Interviewer: The target is a BolA family transcriptional regulator from Pseudomonadota, with this sequence: MTTGITAEALRARLAELLAPSQLEVIDESAAHAGHAGAAPGGGTHFRVRIASPRFAGLSPVARHRLVYDSLRDFLERGLHALAIETL

The starting nanobody, numbered sequentially along its chain, is: QVQLQESGGGLVQAGGSLKLSCTASGLTSNILDMGWFRQIARKKREFVASIQLSDGSTNYLDSVKGRFIISRDDAKNTLYLQMNSLKPEDTAVYYCAALRLEDDPPFLFEWKYWGQGTQVTVSS

Folding the sequences together gives this model.
């Protein structure tokens, strides 16, 4: 049995850590099925669209890095690719 | 084309040390981080450590912090993982990986490039 990462889990983590004013998390794992890095049951490829007051004073790369780092423990559970759009 | 190759795995007793190496070729400016992952038997691959190529900032899995040290030698394009105070639970296949930033669309972070893995076995 393979336990995958879900968009709901990522959304909950980002809501808790970054207090976003806008947040969309999209599971794109099915679009990458059959490619290297894809896993049975999904949970490997996600898109995040996010606006947060925690971005104040951060460069664009720093904003995107902050979002990536907030999901660090999901790397342990197979998160492979993360597309991030700060709003 | 980015290629990564690990070495330095082996059998070691608990409490011992090993140093893993990863030689890299074909690195491009859009490779932002390098890191180590591990696959413990019957579990999903997990993050171990990473280093940002731009400034040397490191990040570690909590259970290895203080025991494992990631570093690199820019002149040799080689990434290292010094593993100290090894425990049986550290037994795994260790993979070197490179994080790519895709310029189109902007800010896609992907662990795109992987080595073949090197086995580390820690006996009790």
């Amino acid at each position: 049995m393979t336990t995958g990462i879900t968009a709901e889990a990522l959304r909950a983590r980002l809501a808790e850590l970054l207090a976003p004013s806008q947040l969309e998390v999209i599971d794109e794992s099915a679009a990458h099925a059959g490619h290297a890095g894809a896993a049975p049951g999904g949970g490997t490829h996600f898109r995040v669209r996010i606006a947060s007051p925690r971005f104040a004073g951060l460069s664009p790369v720093a904003r995107h890095r902050l979002v990536y780092d907030s999901l660090r423990d999901f790397l342990e559970r197979g998160l492979h690719a993360l597309a991030i759009e700060t709003l | 084309q980015v290629q990564l190759q690990e070495s330095g795995g082996g059998l070691v007793q608990a409490g011992g040390s090993l140093k893993l190496s990863c030689t890299a070729s074909g690195l491009t400016s859009n490779i932002l981080d390098m890191g180590w992952f591990r696959q413990i038997a019957r579990k999903k691959r997990e993050f171990v450590a990473s280093i940002q190529l731009s400034d040397g900032s490191t990040n570690y899995l909590d259970s290895v912090k203080g025991r494992f040290i990631i570093s690199r030698d820019d002149a040799k394009n080689t990434l290292y993982l010094q593993m100290n105070s090894l425990k049986p639970e550290d037994t795994a296949v260790y993979y070197c990986a490179a994080l790519r930033l895709e310029d189109d669309p902007p800010f896609l972070f992907e662990w795109k490039y992987w080595g073949q893995g090197t086995q580390v076995t820690v006996s009790s």

Designer: Every structure and binding outcome here comes from prediction rather than measurement.

Interviewer: Is binding predicted to be tighter or looser after swapping the binder's Leu99 to Arg?

Designer: Looser. In the parent sequence, meaning the best design so far, this CDR3 leucine rests against the target's Tyr68. The arginine candidate has no reliable placement, so I can only infer that a long, charged side chain suits that aromatic surface poorly. Leucine stays.

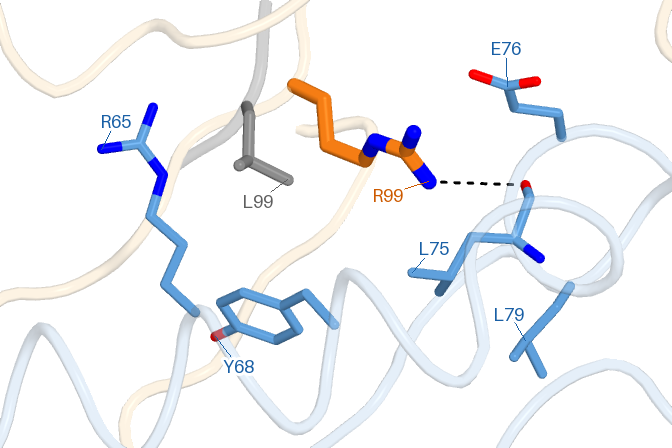
Binder Leu99 to Arg, with the old side chain gray, the new one orange, and target residues including Tyr68 and Leu75 blue. Throughout, dashed lines are the polar contacts of just the one model drawn; the text follows the consensus of the predictions, so the two can differ.

Interviewer: Is the binder's Asp33 to Glu an upgrade or a downgrade?

Designer: A predicted downgrade. Asp33, in CDR1, forms a salt bridge with the target's Arg65. Glutamate keeps the charge but adds a carbon, so reach may matter here, though its own contacts are uncertain.

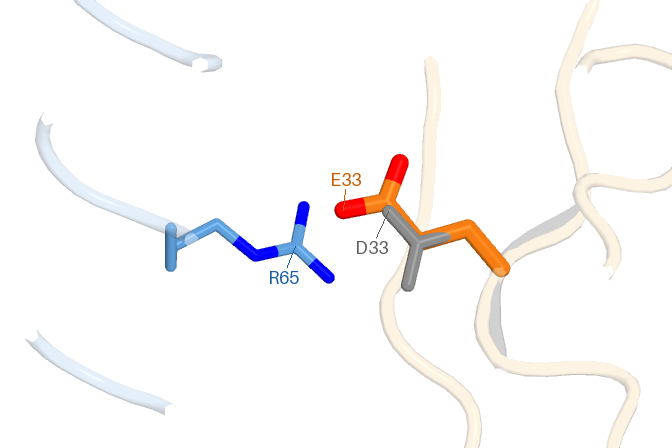
Binder Asp33 to Glu, laid onto the parent's pose, with target Arg65.

Interviewer: Does Leu108 to Ile in the binder lose or gain affinity relative to the parent sequence?

Designer: Neither, as modelled. Both side chains sit against Ala83, on a target strand. They are equally large and both hydrophobic, which probably explains why this CDR3 position accepts either. The parent sequence keeps leucine.

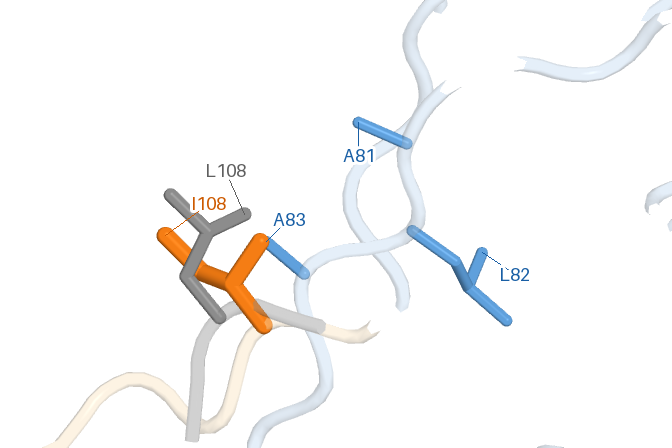
Binder Leu108 to Ile, with target Ala81, Leu82 and Ala83.

Interviewer: Tighter or looser after changing the binder's Phe107 to Ile and Trp111 to Tyr together?

Designer: Looser, by prediction. In the parent's CDR3, Phe107 touches the target's Val61 and His64 and pairs backbone to backbone with its Ile84. Trp111 hydrogen-bonds to the target's Tyr68 and, through its backbone, to His80. Smaller side chains may fill these sites less well, but the candidate's placement is unclear, and neither swap can be blamed alone.

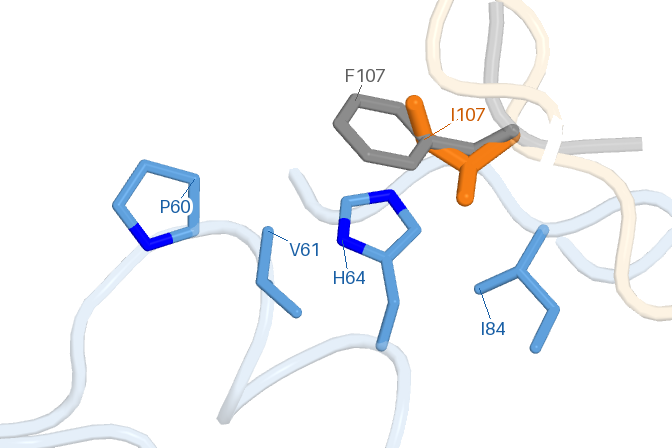
Binder Phe107 to Ile, with target Pro60, Val61, His64 and Ile84.

Interviewer: Is the binder's Leu108 to Phe an upgrade or a downgrade?

Designer: A downgrade in computed binding. Leucine lies against the target's Ala83, while phenylalanine cannot be located with confidence. Since isoleucine is tolerated, I suspect that being hydrophobic is not enough and the ring has the wrong size or shape.

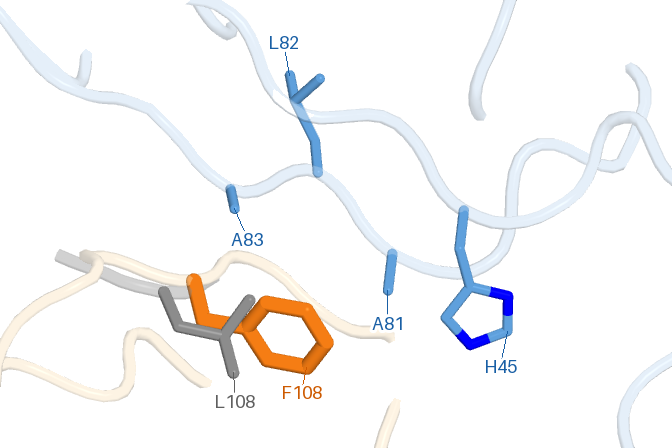
Binder Leu108 to Phe, with target His45, Ala81, Leu82 and Ala83.

Interviewer: Does the binder lose or gain affinity with Leu99 to Asp?

Designer: It is predicted to lose affinity. There is no dependable picture of what replaces leucine's contact with the target's Tyr68. Both charges now fare worse here, which suggests a need for nonpolar surface against that ring.

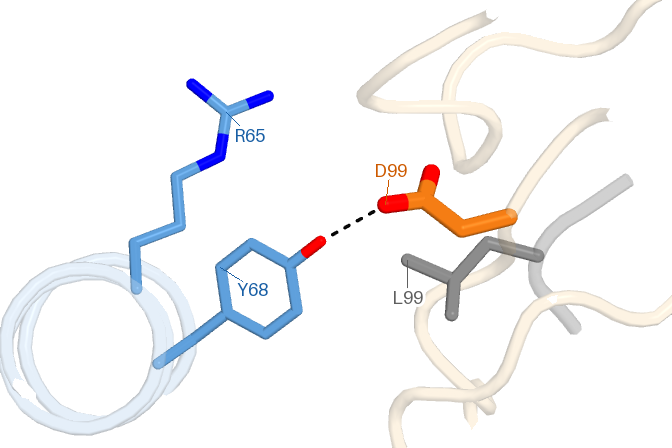
Binder Leu99 to Asp, with target Arg65 and Tyr68.

Interviewer: Tighter or looser after the binder's Glu110 to Gly?

Designer: Looser, as modelled. Glu110, in CDR3, leans on the target's Ala81. Glycine removes the side chain and makes the backbone more flexible. Either could be costly, but the candidate's structure is too uncertain to say which.

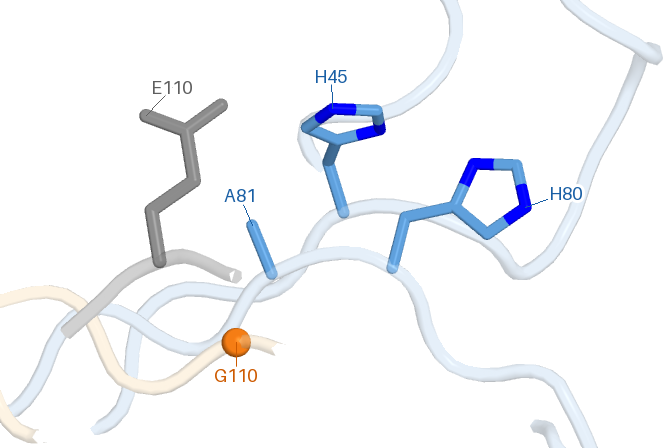
Binder Glu110 to Gly, with target His45, His80 and Ala81.

Interviewer: For binding, is the nanobody's Trp111 to Asn an upgrade or a downgrade?

Designer: An expected downgrade. Tryptophan makes those hydrogen bonds with the target's Tyr68 and His80, whereas asparagine's contacts are unresolved. Asparagine can hydrogen-bond too, so it may be missing the reach and breadth of the indole ring. The starting design remains the parent sequence.

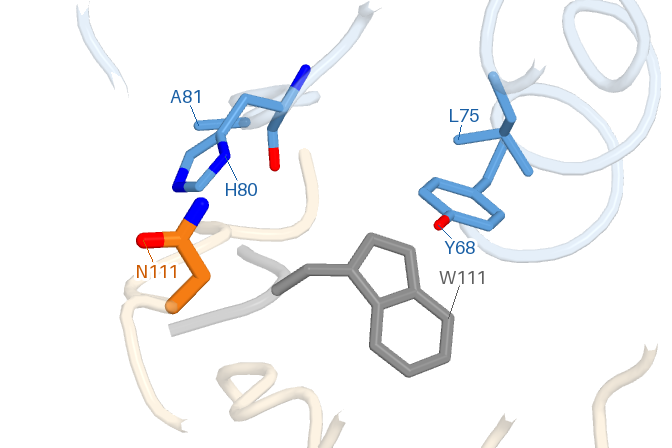
Binder Trp111 to Asn, laid onto the parent's pose, with target Tyr68, Leu75, His80 and Ala81.

Interviewer: Does the binder lose or gain affinity with Leu99 to Ile plus Phe107 to Tyr?

Designer: It gains predicted affinity, and both swaps enter the parent sequence. Ile99 keeps the contact with the target's Tyr68 and also reaches its Leu75. Tyr107 retains the target's His64 and the backbone bond to Ile84, but leaves Val61.

The whole binder also shifts. Its Leu32 now touches the target's Tyr68, and its Ser50 hydrogen-bonds to the target's Glu76. Binder Asp33 trades the salt bridge with Arg65 for a hydrogen bond to Tyr68, while binder Phe47 and Gln52 come off the target's Leu75 and Arg65, respectively. Isoleucine's branching may suit the hydrophobic patch, but I cannot separate the effects of the two swaps.

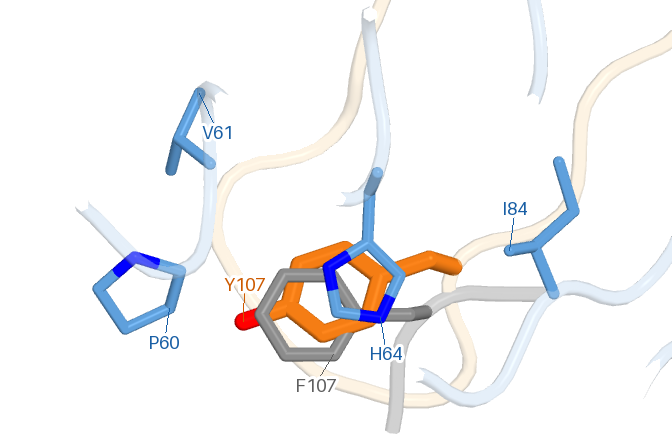
Binder Phe107 to Tyr, with target Pro60, Val61, His64 and Ile84.

Interviewer: Tighter or looser after the binder's Leu108 to Ala?

Designer: Much looser, by prediction. No trustworthy arrangement emerges, but a lone methyl group is plausibly too short to cover the target's Ala83 as leucine and isoleucine do.

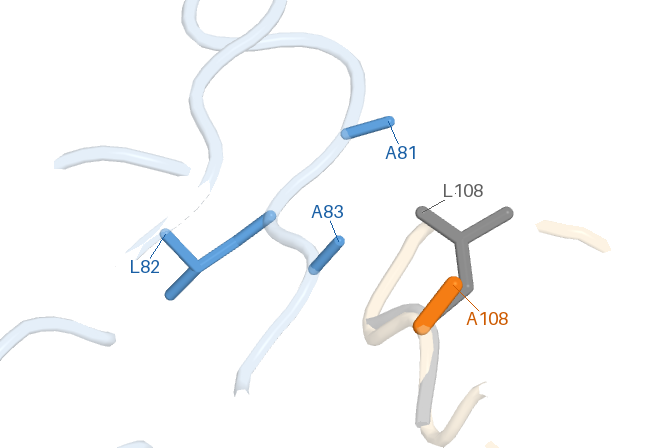
Binder Leu108 to Ala, with target Ala81, Leu82 and Ala83.

Interviewer: Is the binder's Glu110 to Met an upgrade or a downgrade?

Designer: A predicted upgrade, and it joins the parent sequence. Methionine keeps glutamate's contact with the target's Ala81 and adds the neighbouring loop residue His80. Taken with the glycine result, this suggests that the site rewards a long side chain, preferably an uncharged one that can lie along the histidine.

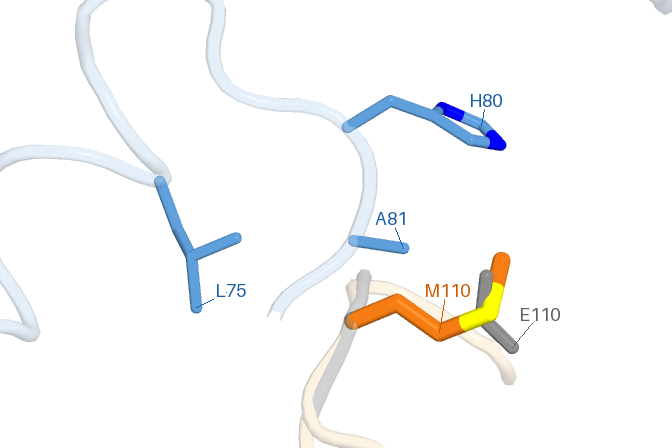
Binder Glu110 to Met, with target Leu75, His80 and Ala81.

Interviewer: Does the binder lose or gain affinity with Leu32 to Arg?

Designer: It loses a great deal of computed affinity. In the current parent sequence, this CDR1 leucine nestles against Arg65 and Tyr68 on a target helix. Another positive charge might be repelled by Arg65, though there is no reliable structure to confirm that.

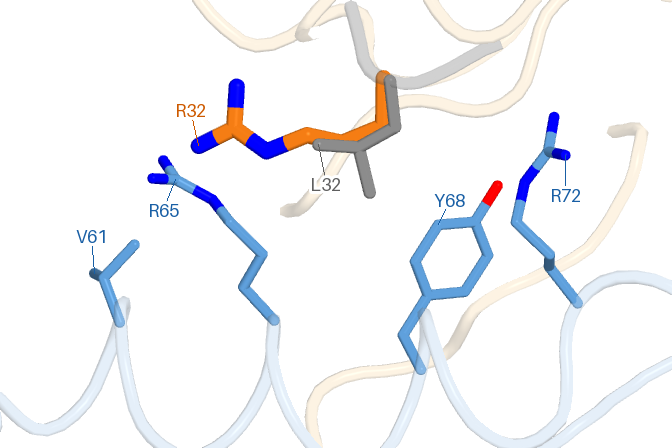
Binder Leu32 to Arg, with target Val61, Arg65, Tyr68 and Arg72.

Interviewer: Tighter or looser after the binder's Ser50 to Ala together with Leu108 to Thr?

Designer: Far looser, as modelled. Alanine lacks the hydroxyl that Ser50, in CDR2, offers the target's Glu76. Threonine is smaller and more polar than the leucine covering the target's Ala83. Either swap or both could be responsible, and the new contacts are too uncertain to help.

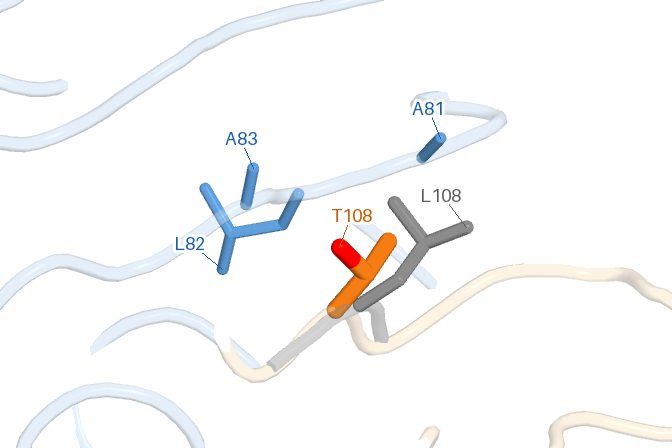
Binder Leu108 to Thr, with target Ala81, Leu82 and Ala83.

Interviewer: Is the binder's Leu32 to Tyr an upgrade or a downgrade?

Designer: Neither; the prediction is a sideways move. Tyrosine still meets the target's Arg65 and Tyr68, and also touches and hydrogen-bonds to its Asp69. The target's Arg72 gains contacts with binder Asp33, Ser50 and Ser57 but loses those with Gln52, and binder Ile99 leaves the target's Leu75. The gains and losses may simply cancel, so a new hydrogen bond is no guarantee of progress. Leucine stays.

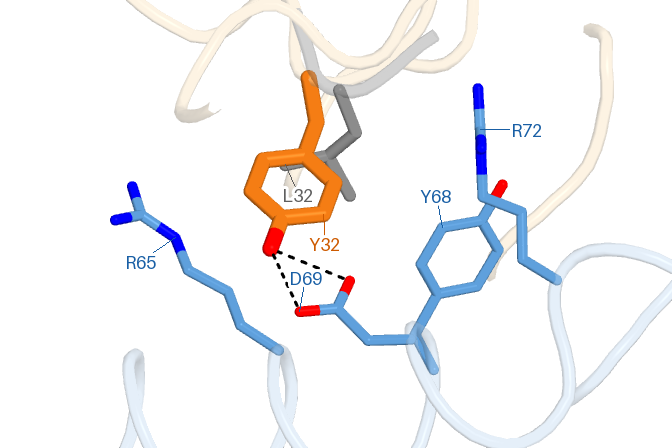
Binder Leu32 to Tyr, with target Arg65, Tyr68, Asp69 and Arg72.

Interviewer: Does the binder lose or gain affinity with Ile99 to Arg?

Designer: Its predicted affinity drops sharply. Isoleucine spans the target's Tyr68 and Leu75, while arginine again has no convincing placement. That strengthens the inference that this patch disfavors charge.

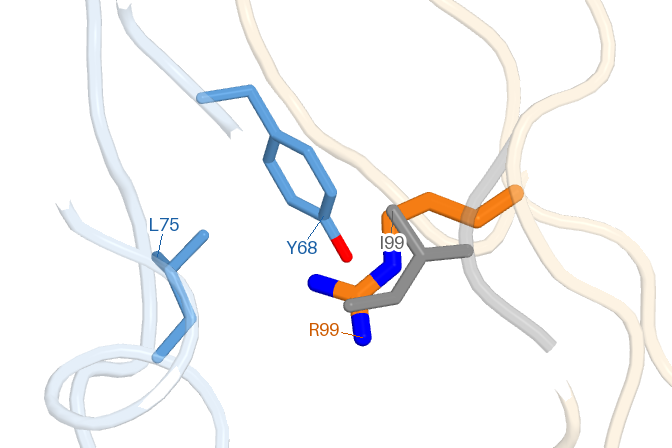
Binder Ile99 to Arg, with target Tyr68 and Leu75.

Interviewer: Tighter or looser after the binder's Leu108 to Asp?

Designer: Much looser, by prediction. Where leucine sits against the target's Ala83, aspartate only grazes Leu82 and Ala83. A short, charged side chain probably gets little in return for shedding water beside this nonpolar stretch.

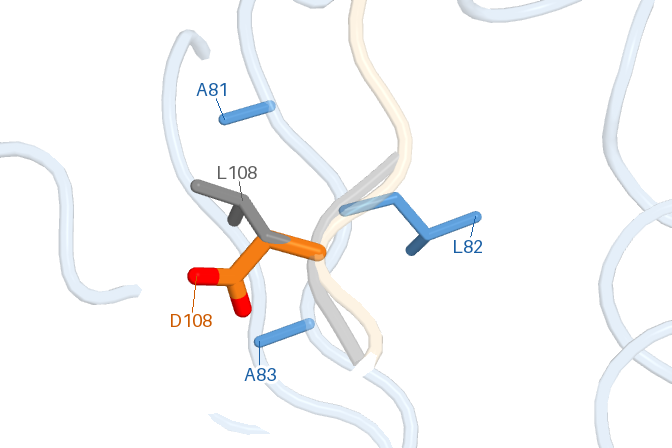
Binder Leu108 to Asp, with target Ala81, Leu82 and Ala83.

Interviewer: Which candidate is best overall?

Designer: The one carrying Leu99 to Ile, Phe107 to Tyr and Glu110 to Met. Its predicted binding is far better than the starting design's, with moderate confidence in the modelled interface.

Its sequence is: QVQLQESGGGLVQAGGSLKLSCTASGLTSNILDMGWFRQIARKKREFVASIQLSDGSTNYLDSVKGRFIISRDDAKNTLYLQMNSLKPEDTAVYYCAAIRLEDDPPYLFMWKYWGQGTQVTVSS

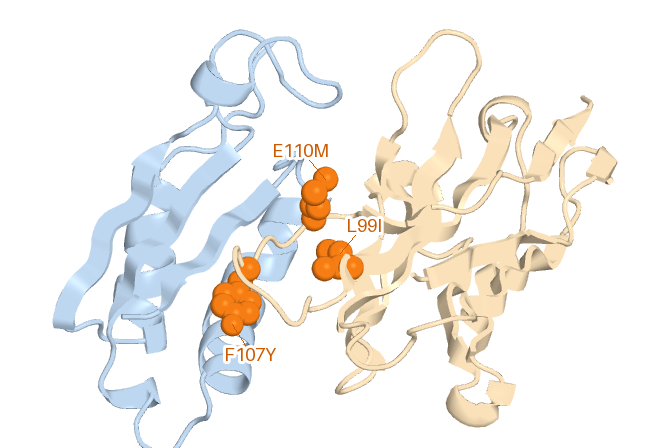
The whole final complex, with the target pale blue, the binder pale orange, and side chains that differ from the start as orange spheres.

Interviewer: What does this target want from a binder?

Designer: The predictions favor a CDR3 that runs along the target's strand, with binder Tyr107 and Phe109 making backbone hydrogen bonds to target Ile84 and Leu82 while both rest on His64. Between them, position 108 does best with leucine or isoleucine over the target's Ala83. Methionine is favored at 110, against the target's His80 and Ala81, and tryptophan at 111, beside its Leu75.

On the target's helices, they favor a branched hydrophobic residue at binder position 99, against Tyr68 and Leu75, and leucine or tyrosine at 32, against Arg65 and Tyr68. Polar contacts complete the final model: binder Asp33 and Gln52 engage the target's Arg72, and binder Ser50 and Asn59 its Glu76. Of those four, only Asp33 is varied alone, and Phe109's role likewise rests on the structure only.

The predictions argue against charge at binder position 99, arginine at 32, and a tiny, aromatic or acidic side chain at 108. They also disfavor lengthening Asp33 to glutamate, placing glycine at 110, and shrinking Trp111 to asparagine.